The target is a phage repressor from Aurantimonas sp. 22II-16-19i, possibly a single domain of it: MDVQASAGSGRIAHSETVDAFVAFQEAFLRSIGVNPAFGTILPVSGDSMYPTLSDQDQVLIDTSIDHVVDNALYAVVYSDLVLVKRVQLMRDGSIILSSDNKSAGYVDERVEPHELPSLHIVGRVKAHLRYM

The starting binder is a nanobody (VHH), numbered sequentially rather than by an antibody scheme: QVQLQESGGGLVQPGGSLRLSCAASGFTISGNLMRWYRQAPGEEREFVAFIIIRLGITNYADSVKGRFTISRDNGKNTLYLQMNSLKPEDTAVYFCVAPEGLLSKSWGQGTQVTVSS

Backbone model:
């Protein structure tokens, strides 16, 4: 008798574990309304969105969005930087990029309509993962 | 003015490879989310891949995952799509896509890829 019968189970279990992990990630994304092809995870750096997000958090973003929900959380590109900000839509067509951390001296940034070509939405923040 | 010029398309046999290029001008790709889309005759444009260039983060449509690789050369301000193990269903016009406004996209004119025996 060869121990390989149990070793064969180990190789199958390894493959099944990888398959199960992939299926779980896709099912989770769909459960929060994100098509897996358009979902991605970005690292958070800094404390500008504290307490909503902390340094070292990961955010899940949906890159397939076609409109901005007022006062929601977005990953944006502004002046070649990738930032996570709360986006507020103003009546005059301007945009406020707001930091949730009000106590650390972060100042809201107003983007005027003529400056909007330099501001791009990467995606909407749909979830975050926090390391403890 | 954002301008995108795709190249590298052509006729290739099933199982073959092509590398598409997208030369960008009027903006710097290095801080941006860049995309490839494709459109087969009579169909809507279909997402292929994206890259968040500053972070090196990529994602792919399921139909191309494992076969296509999006990349860039920031020094040449150029986006690439390496396409391997090509299938007839990959036949399409391929578009490089850049951000233009808040959610608006700027599209290249496209390059034809035809996979046929």
């Amino acid at each position: 008798m060869d121990v390989q019968a149990s070793a064969g189970s180990g190789r199958i279990a390894h493959s099944e574990t990888v398959d199960a992990f992939v299926a779980f990630q896709e099912a989770f994304l769909r459960s929060i309304g994100v098509n897996p092809a358009f979902g991605t995870i970005l690292p958070v750096s800094g404390d500008s969105m504290y307490p909503t997000l902390s340094d070292q958090d990961q955010v899940l973003i949906d890159t397939s969005i076609d409109h901005v929900v007022d006062n929601a959380l977005y990953a944006v590109v502004y002046s070649d930087l990738v930032l996570v900000k709360r986006v507020q839509l103003m009546r005059d067509g301007s945009i406020i990029l707001s930091s949730d951390n009000k106590s650390a001296g972060y100042v809201d940034e107003r983007v005027e309509p003529h400056e909007l070509p330099s501001l791009h939405i990467v995606g909407r923040v749909k979830a975050h993962l926090r390391y403890m | 003015q954002v301008q995108l010029q795709e190249s590298g398309g052509g006729l290739v046999q099933p199982g073959g490879s092509l590398r598409l290029s997208c030369a960008a001008s009027g903006f710097t790709i290095s801080g941006n989310l860049m995309r490839w889309y494709r459109q087969a005759p009579g169909e809507e444009r279909e997402f292929v891949a994206f890259i968040i260039i500053r972070l090196g983060i990529t994602n792919y449509a399921d139909s191309v995952k494992g076969r296509f690789t999006i990349s860039r050369d920031n020094g040449k301000n150029t986006l690439y799509l390496q396409m391997n193990s090509l299938k007839p269903e990959d036949t399409a016009v391929y578009f490089c896509v850049a951000p233009e406004g808040l959610l608006s996209k700027s599209w290249g004119q496209g390059t034809q890829v035809t996979v046929s025996s």

The site is largely hydrophobic. It spans target strand residues including T40, L42, V82 and H120 to V122, helical residues P36 to F38 and L116, and loop residues T63 and I65 to V68. The binder's CDR2 lies over target T40, L42 and V82, while CDR3 runs alongside target H120 and I121. All complexes here are computer models, and the outcomes drawn from them are predictions, not measurements.

Round 1 introduces G31L and G101M into the binder, and the result is a large decline in predicted binding. In the starting design, G31 in CDR1 only grazes target V77 and D80, while the backbone of G101 in CDR3 hydrogen-bonds to target H120. The variant cannot be placed reliably, so neither added side chain can be singled out.

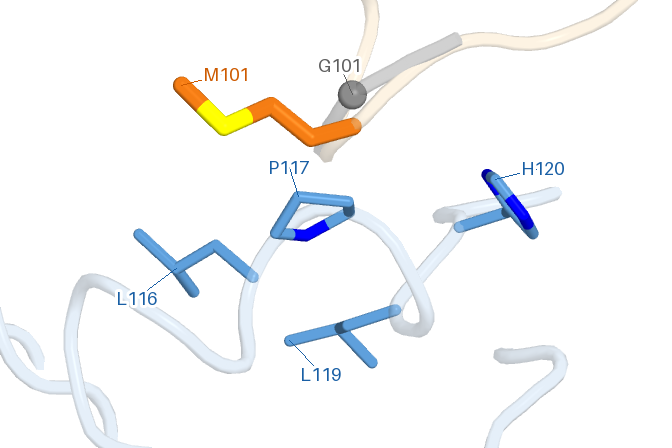
G101M beside target L116, P117, L119 and H120, with the old side chain gray, the new one orange and target residues blue. Here and below, any dashes link polar atoms that lie close in one sampled model; the text follows the consensus of the predictions, so the two can differ.

In round 2, with G31L and L103N engineered into the binder, the target is predicted to find it a far looser partner. Binder L103 in CDR3 sits against target I65 to V68 and I121, a mostly nonpolar patch that may suit asparagine poorly. No dependable complex emerges, however, and G31L could also be responsible.

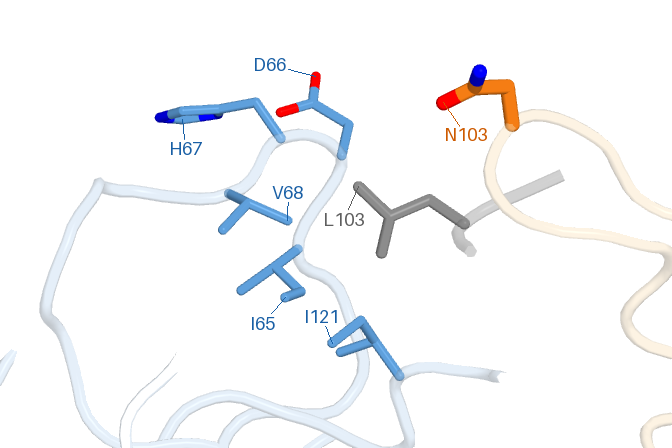
L103N, laid onto the earlier design's pose, near target I65 to V68 and I121.

Round 3 tests the variant R54A, L55M and L102I, and predicted affinity increases relative to the starting design. In CDR2, R54 only brushes target D80 to V82, and alanine still skims V82, while the longer M55 keeps target V82 and adds P43. In CDR3, I102 trades side-chain contacts with target V68 and L119 for I95 and L116, preserving the backbone hydrogen bond to I121. Binder L33 and R35 also engage target T63. Better nonpolar fit may explain the gain, though no swap is isolated. All three carry forward into the current lead.

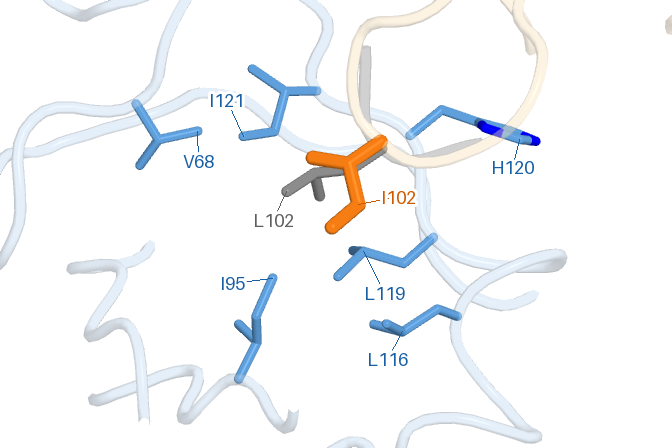
L102I among target V68, I95, L116 and L119 to I121.

Round 4 evaluates I53T, and the prediction places it above the current lead. Neither side chain at this CDR2 position touches the target consistently. Binder N59 gains contact with target A37 and binder M55 loses target P43, which does not clearly explain the improvement. T53 is kept.

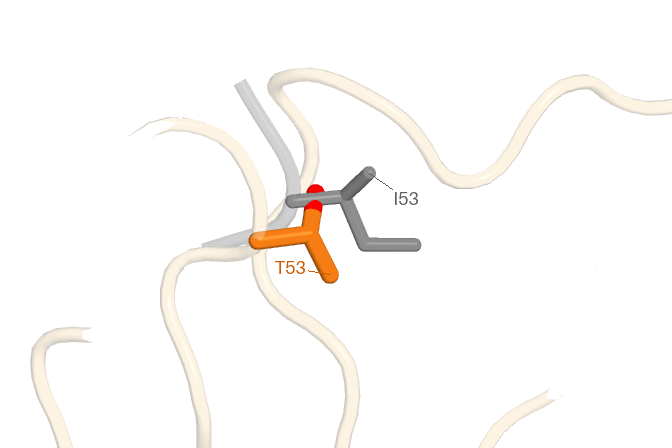
I53T, with no target residue close enough to be drawn.

In round 5, the modelled interface after E100V, I102F and L103F is plausibly far less stable. Binder E100 has only glancing contact with target H120, but I102 and L103 hold CDR3 against the surface around target I121, and I102 pairs its backbone with target L119 and I121. Two adjacent rings may crowd this segment, although the model gives no trustworthy arrangement to inspect. The current lead stands.

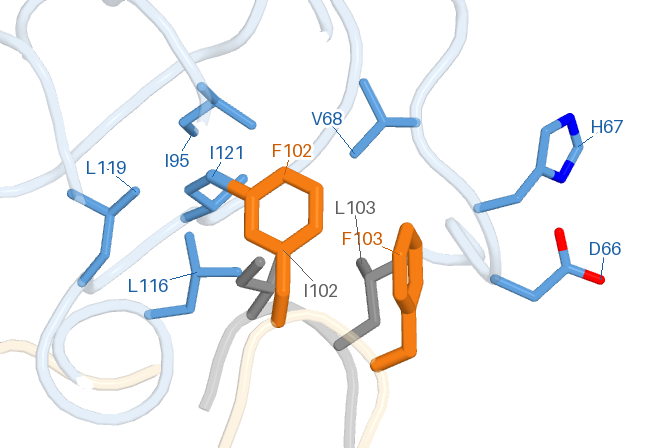
I102F and L103F near target D66 to V68, I95, L116, L119 and I121.

Round 6 introduces L33F and S104E, and what follows is an improvement in predicted binding. In CDR1, L33 contacts target T63, whereas the broader F33 reaches both T63 and V122. Position 104 in CDR3 makes no lasting contact before or after. Binder M55 recovers target P43, while binder R35 loses its hydrogen bond to the target T63 backbone. The ring's wider coverage is a reasonable explanation, but the swaps are not tested separately. Both join the current lead.

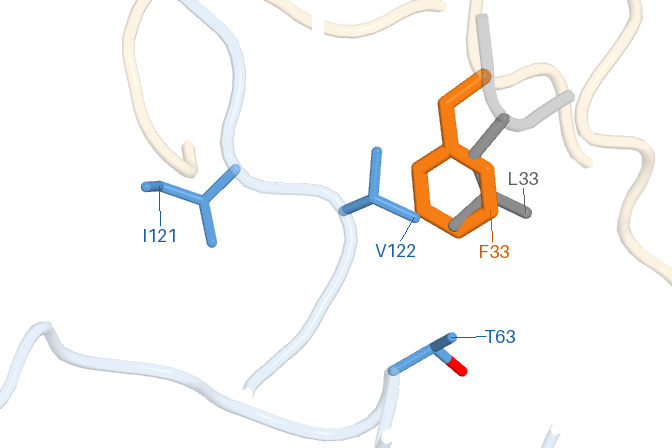
L33F beside target T63, I121 and V122.

In round 7, if F33W and I52F are built into the binder, the target is expected to find it a looser partner. W33 keeps target V122 but gives up T63, and F52 in CDR2 spreads from target V122 onto L42, V77 and V82. Despite these and other gains, binder F50 loses target F38 and T40, and binder M55 loses target V82. The extra bulk seems to displace useful neighbouring contacts, and both swaps are dropped.

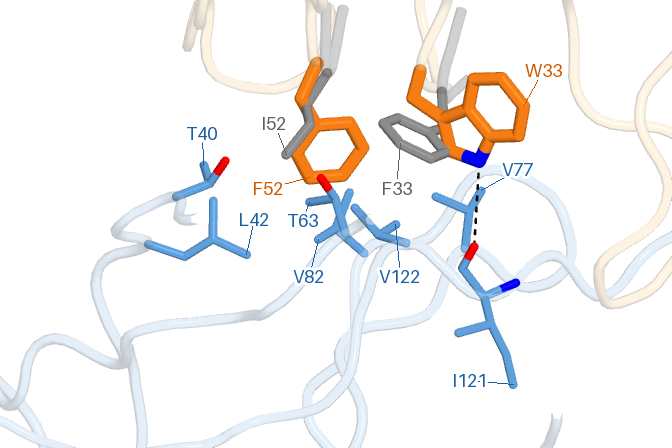
I52F and F33W among target T40, L42, T63, V77, V82 and V122.

Round 8 tests the variant F50H, with predicted affinity sharply decreased relative to the current lead. F50 in CDR2 rests against target F38, T40 and T63. Histidine keeps T63 and hydrogen-bonds to T40 but loses F38. Binder I57 shifts from target T40 to L42, and binder N59 loses its close fit against target A37. The new hydrogen bond apparently cannot replace the burial of a nonpolar ring.

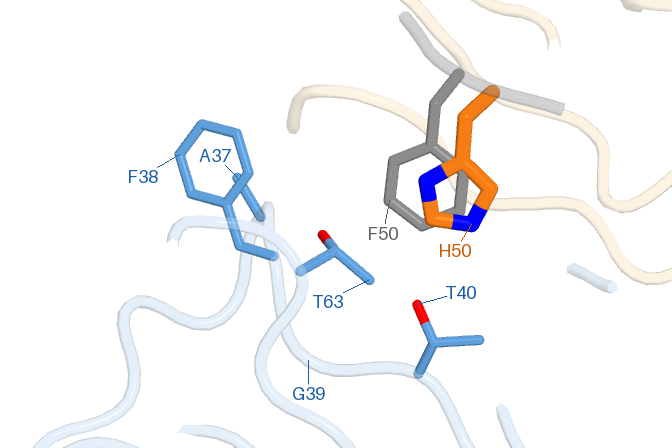
F50H near target A37 to T40 and T63.

Round 9 evaluates L103F alone, which is computed to fall below the current lead. Phenylalanine touches the same target residues as leucine, I65 to V68 and I121, but binder I102 loses target I95. The larger ring reaches nothing new and may push its neighbour out of place.

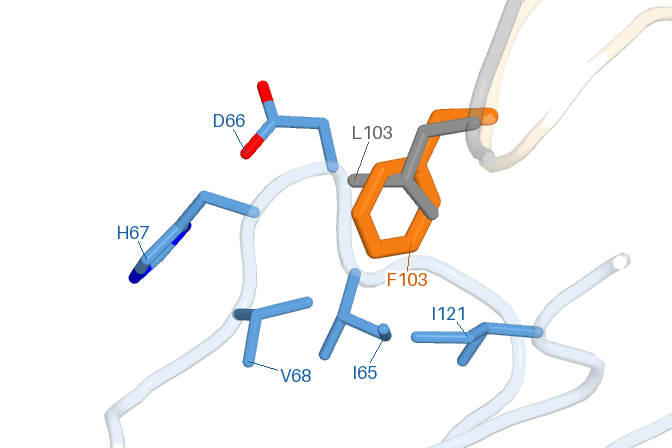
L103F against target I65 to V68 and I121.

In round 10, the predicted interface after G101R is plausibly less stable. Arginine contacts target L116, and the backbone hydrogen bond to target H120 passes from binder position 101 to E100. This suggests that CDR3 must rearrange to accommodate a side chain here, at a cost the new contact does not repay.

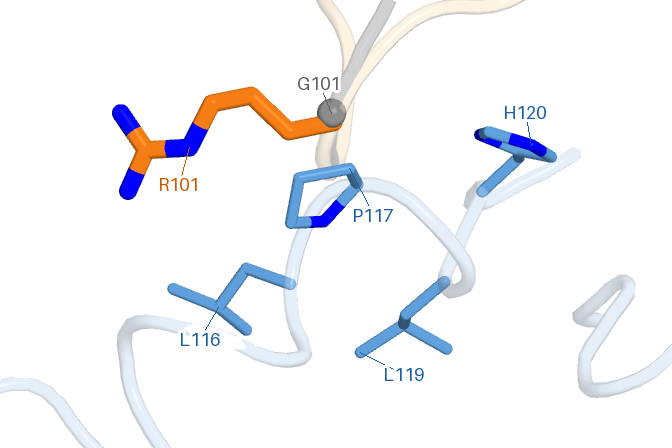
G101R near target L116, P117, L119 and H120.

Round 11 introduces I52M, I102L and L103H, giving a steep decline in predicted binding. In the current lead, I52 meets target V122, I102 meets target I95 and L116, and L103 covers target I65 to V68 and I121. The variant's position is too uncertain to assign new contacts. Leucine at 102 is tolerated in the starting design, so the more polar H103 is a suspect, but this remains unresolved.

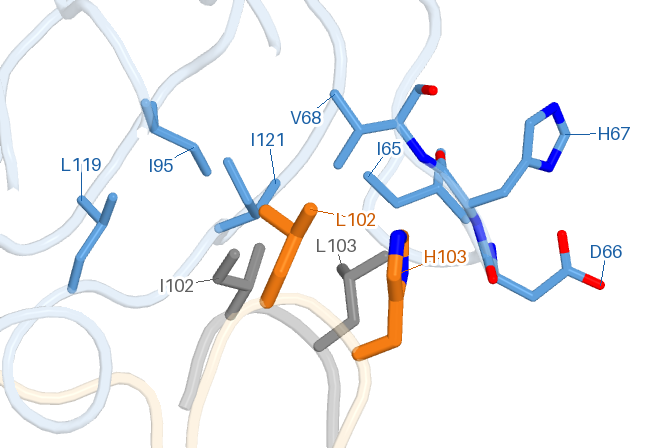
I102L and L103H, laid onto the earlier design's pose, near target I65 to V68, I95, L119 and I121.

In round 12, with G101N engineered into the binder, the target is predicted to find it a looser partner. Like arginine, asparagine leans on target L116, and binder E100 takes over the hydrogen bond to target H120. Since a shorter, neutral residue behaves similarly, the loss of glycine's small size or backbone freedom is a likelier cause than charge.

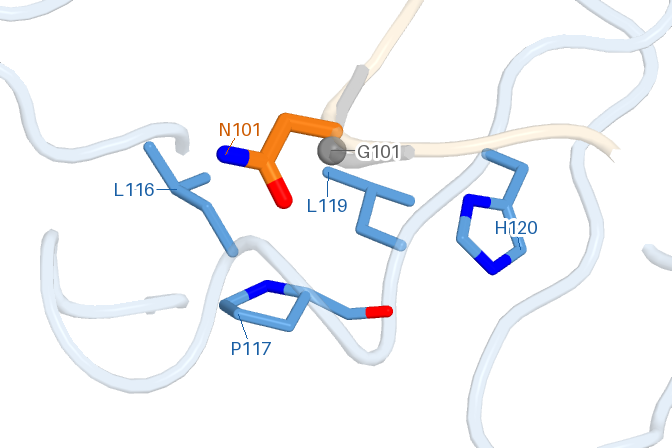
G101N beside target L116, P117, L119 and H120.

Round 13 tests the variant P99M, E100S and G101Y, and computed affinity is greatly decreased relative to the current lead. The original three CDR3 residues all meet target H120, through P99's ring, a slight touch from E100 and G101's backbone. Removing both proline and glycine could reshape the loop, but the variant yields no reliable model to confirm this.

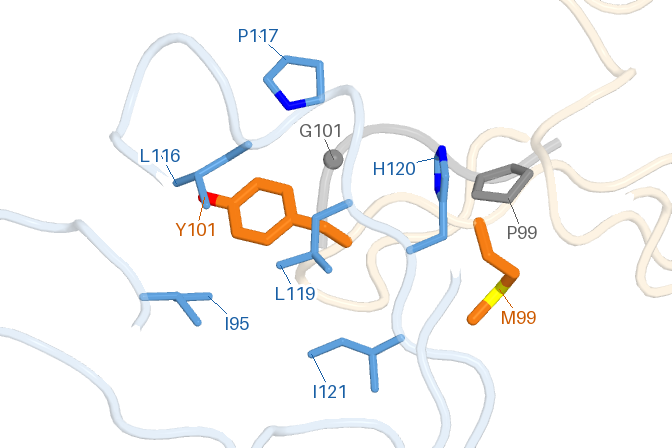
G101Y and P99M near target I95, L116, P117 and L119 to I121.

Round 14 evaluates G101S with I102Y, and modelling places the pair far below the current lead. Even serine shifts position 101 onto target L116, again handing the bond with target H120 to binder E100. Y102 retains the backbone pairing and target I95, and exchanges target L116 for side-chain contacts with V68, L89 and I121. Meanwhile binder F50 loses target F38 and binder I52 loses target V122, suggesting that local bulk disturbs the wider fit.

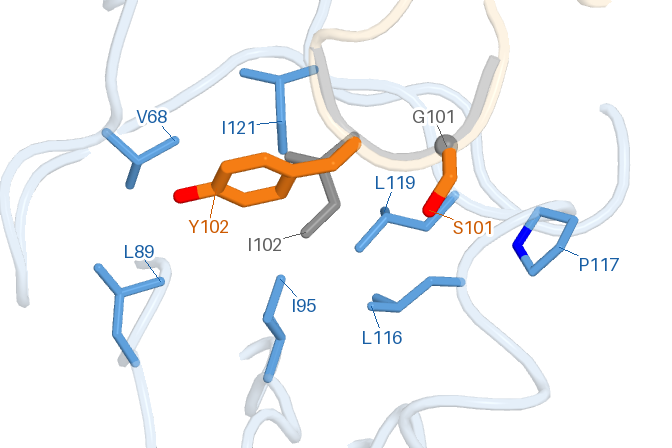
I102Y and G101S among target V68, L89, I95, L116, L119 and I121.

In round 15, the modelled interface after N32D and I57V is plausibly as stable as before. N32 in CDR1 only skirts target V77 and H120, whereas aspartate hydrogen-bonds to H120, and binder G101 loses its own bond to that histidine. V57 in CDR2 keeps target T40 and, along with binder I52, gains target L42. Gains and losses may cancel, and neither swap is retained.

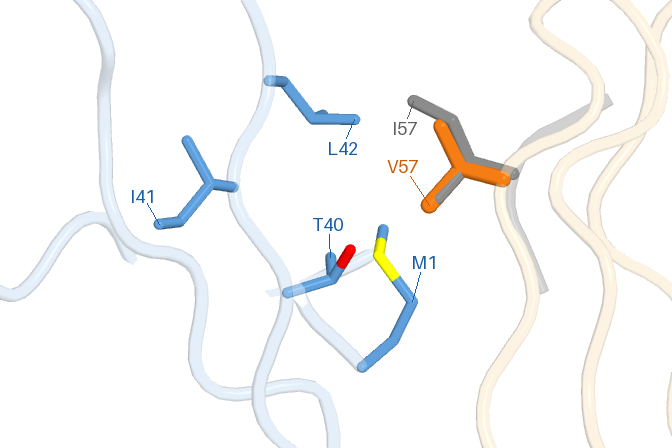
I57V near target T40, I41 and L42.

The best design overall is the lead from round 6, carrying L33F, I53T, R54A, L55M, L102I and S104E: QVQLQESGGGLVQPGGSLRLSCAASGFTISGNFMRWYRQAPGEEREFVAFIITAMGITNYADSVKGRFTISRDNGKNTLYLQMNSLKPEDTAVYFCVAPEGILEKSWGQGTQVTVSS

It is predicted to bind far better than the starting design, with moderate confidence in the modelled interface.

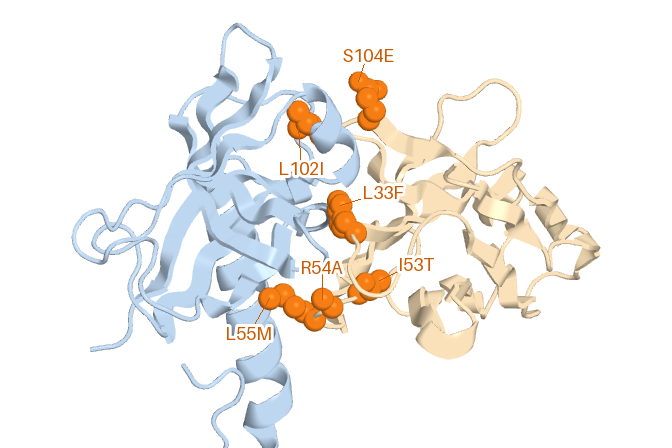
The final complex, with the target pale blue, the binder pale orange and side chains that differ from the start shown as orange spheres.

For this target, the predictions favor well-fitted nonpolar side chains supported by backbone hydrogen bonds. In CDR3, they favor P99 and a glycine at 101 beside target H120, followed by aliphatic residues: I102 against target I95 and L116, its backbone paired with L119 and I121, and L103 against target I65 to V68 and I121. The rest of the binder's interface uses phenylalanines at 47 and 50 over target F38 and at 33 over target T63 and V122, with I52 on target V122, M55 on target L42, P43 and V82, and I57 on target T40. Binder N59 hydrogen-bonds to the backbone of target P36, A37 and G39.

The clearest things to avoid, each tested alone, are histidine at binder position 50, arginine or asparagine at 101, and phenylalanine at 103. Polar residues at 103, aromatics at 102, leucine at 31 and enlarged side chains at both 33 and 52 are also disfavored, though only within combinations. Added contacts appear to help most when they leave the neighbouring ones intact.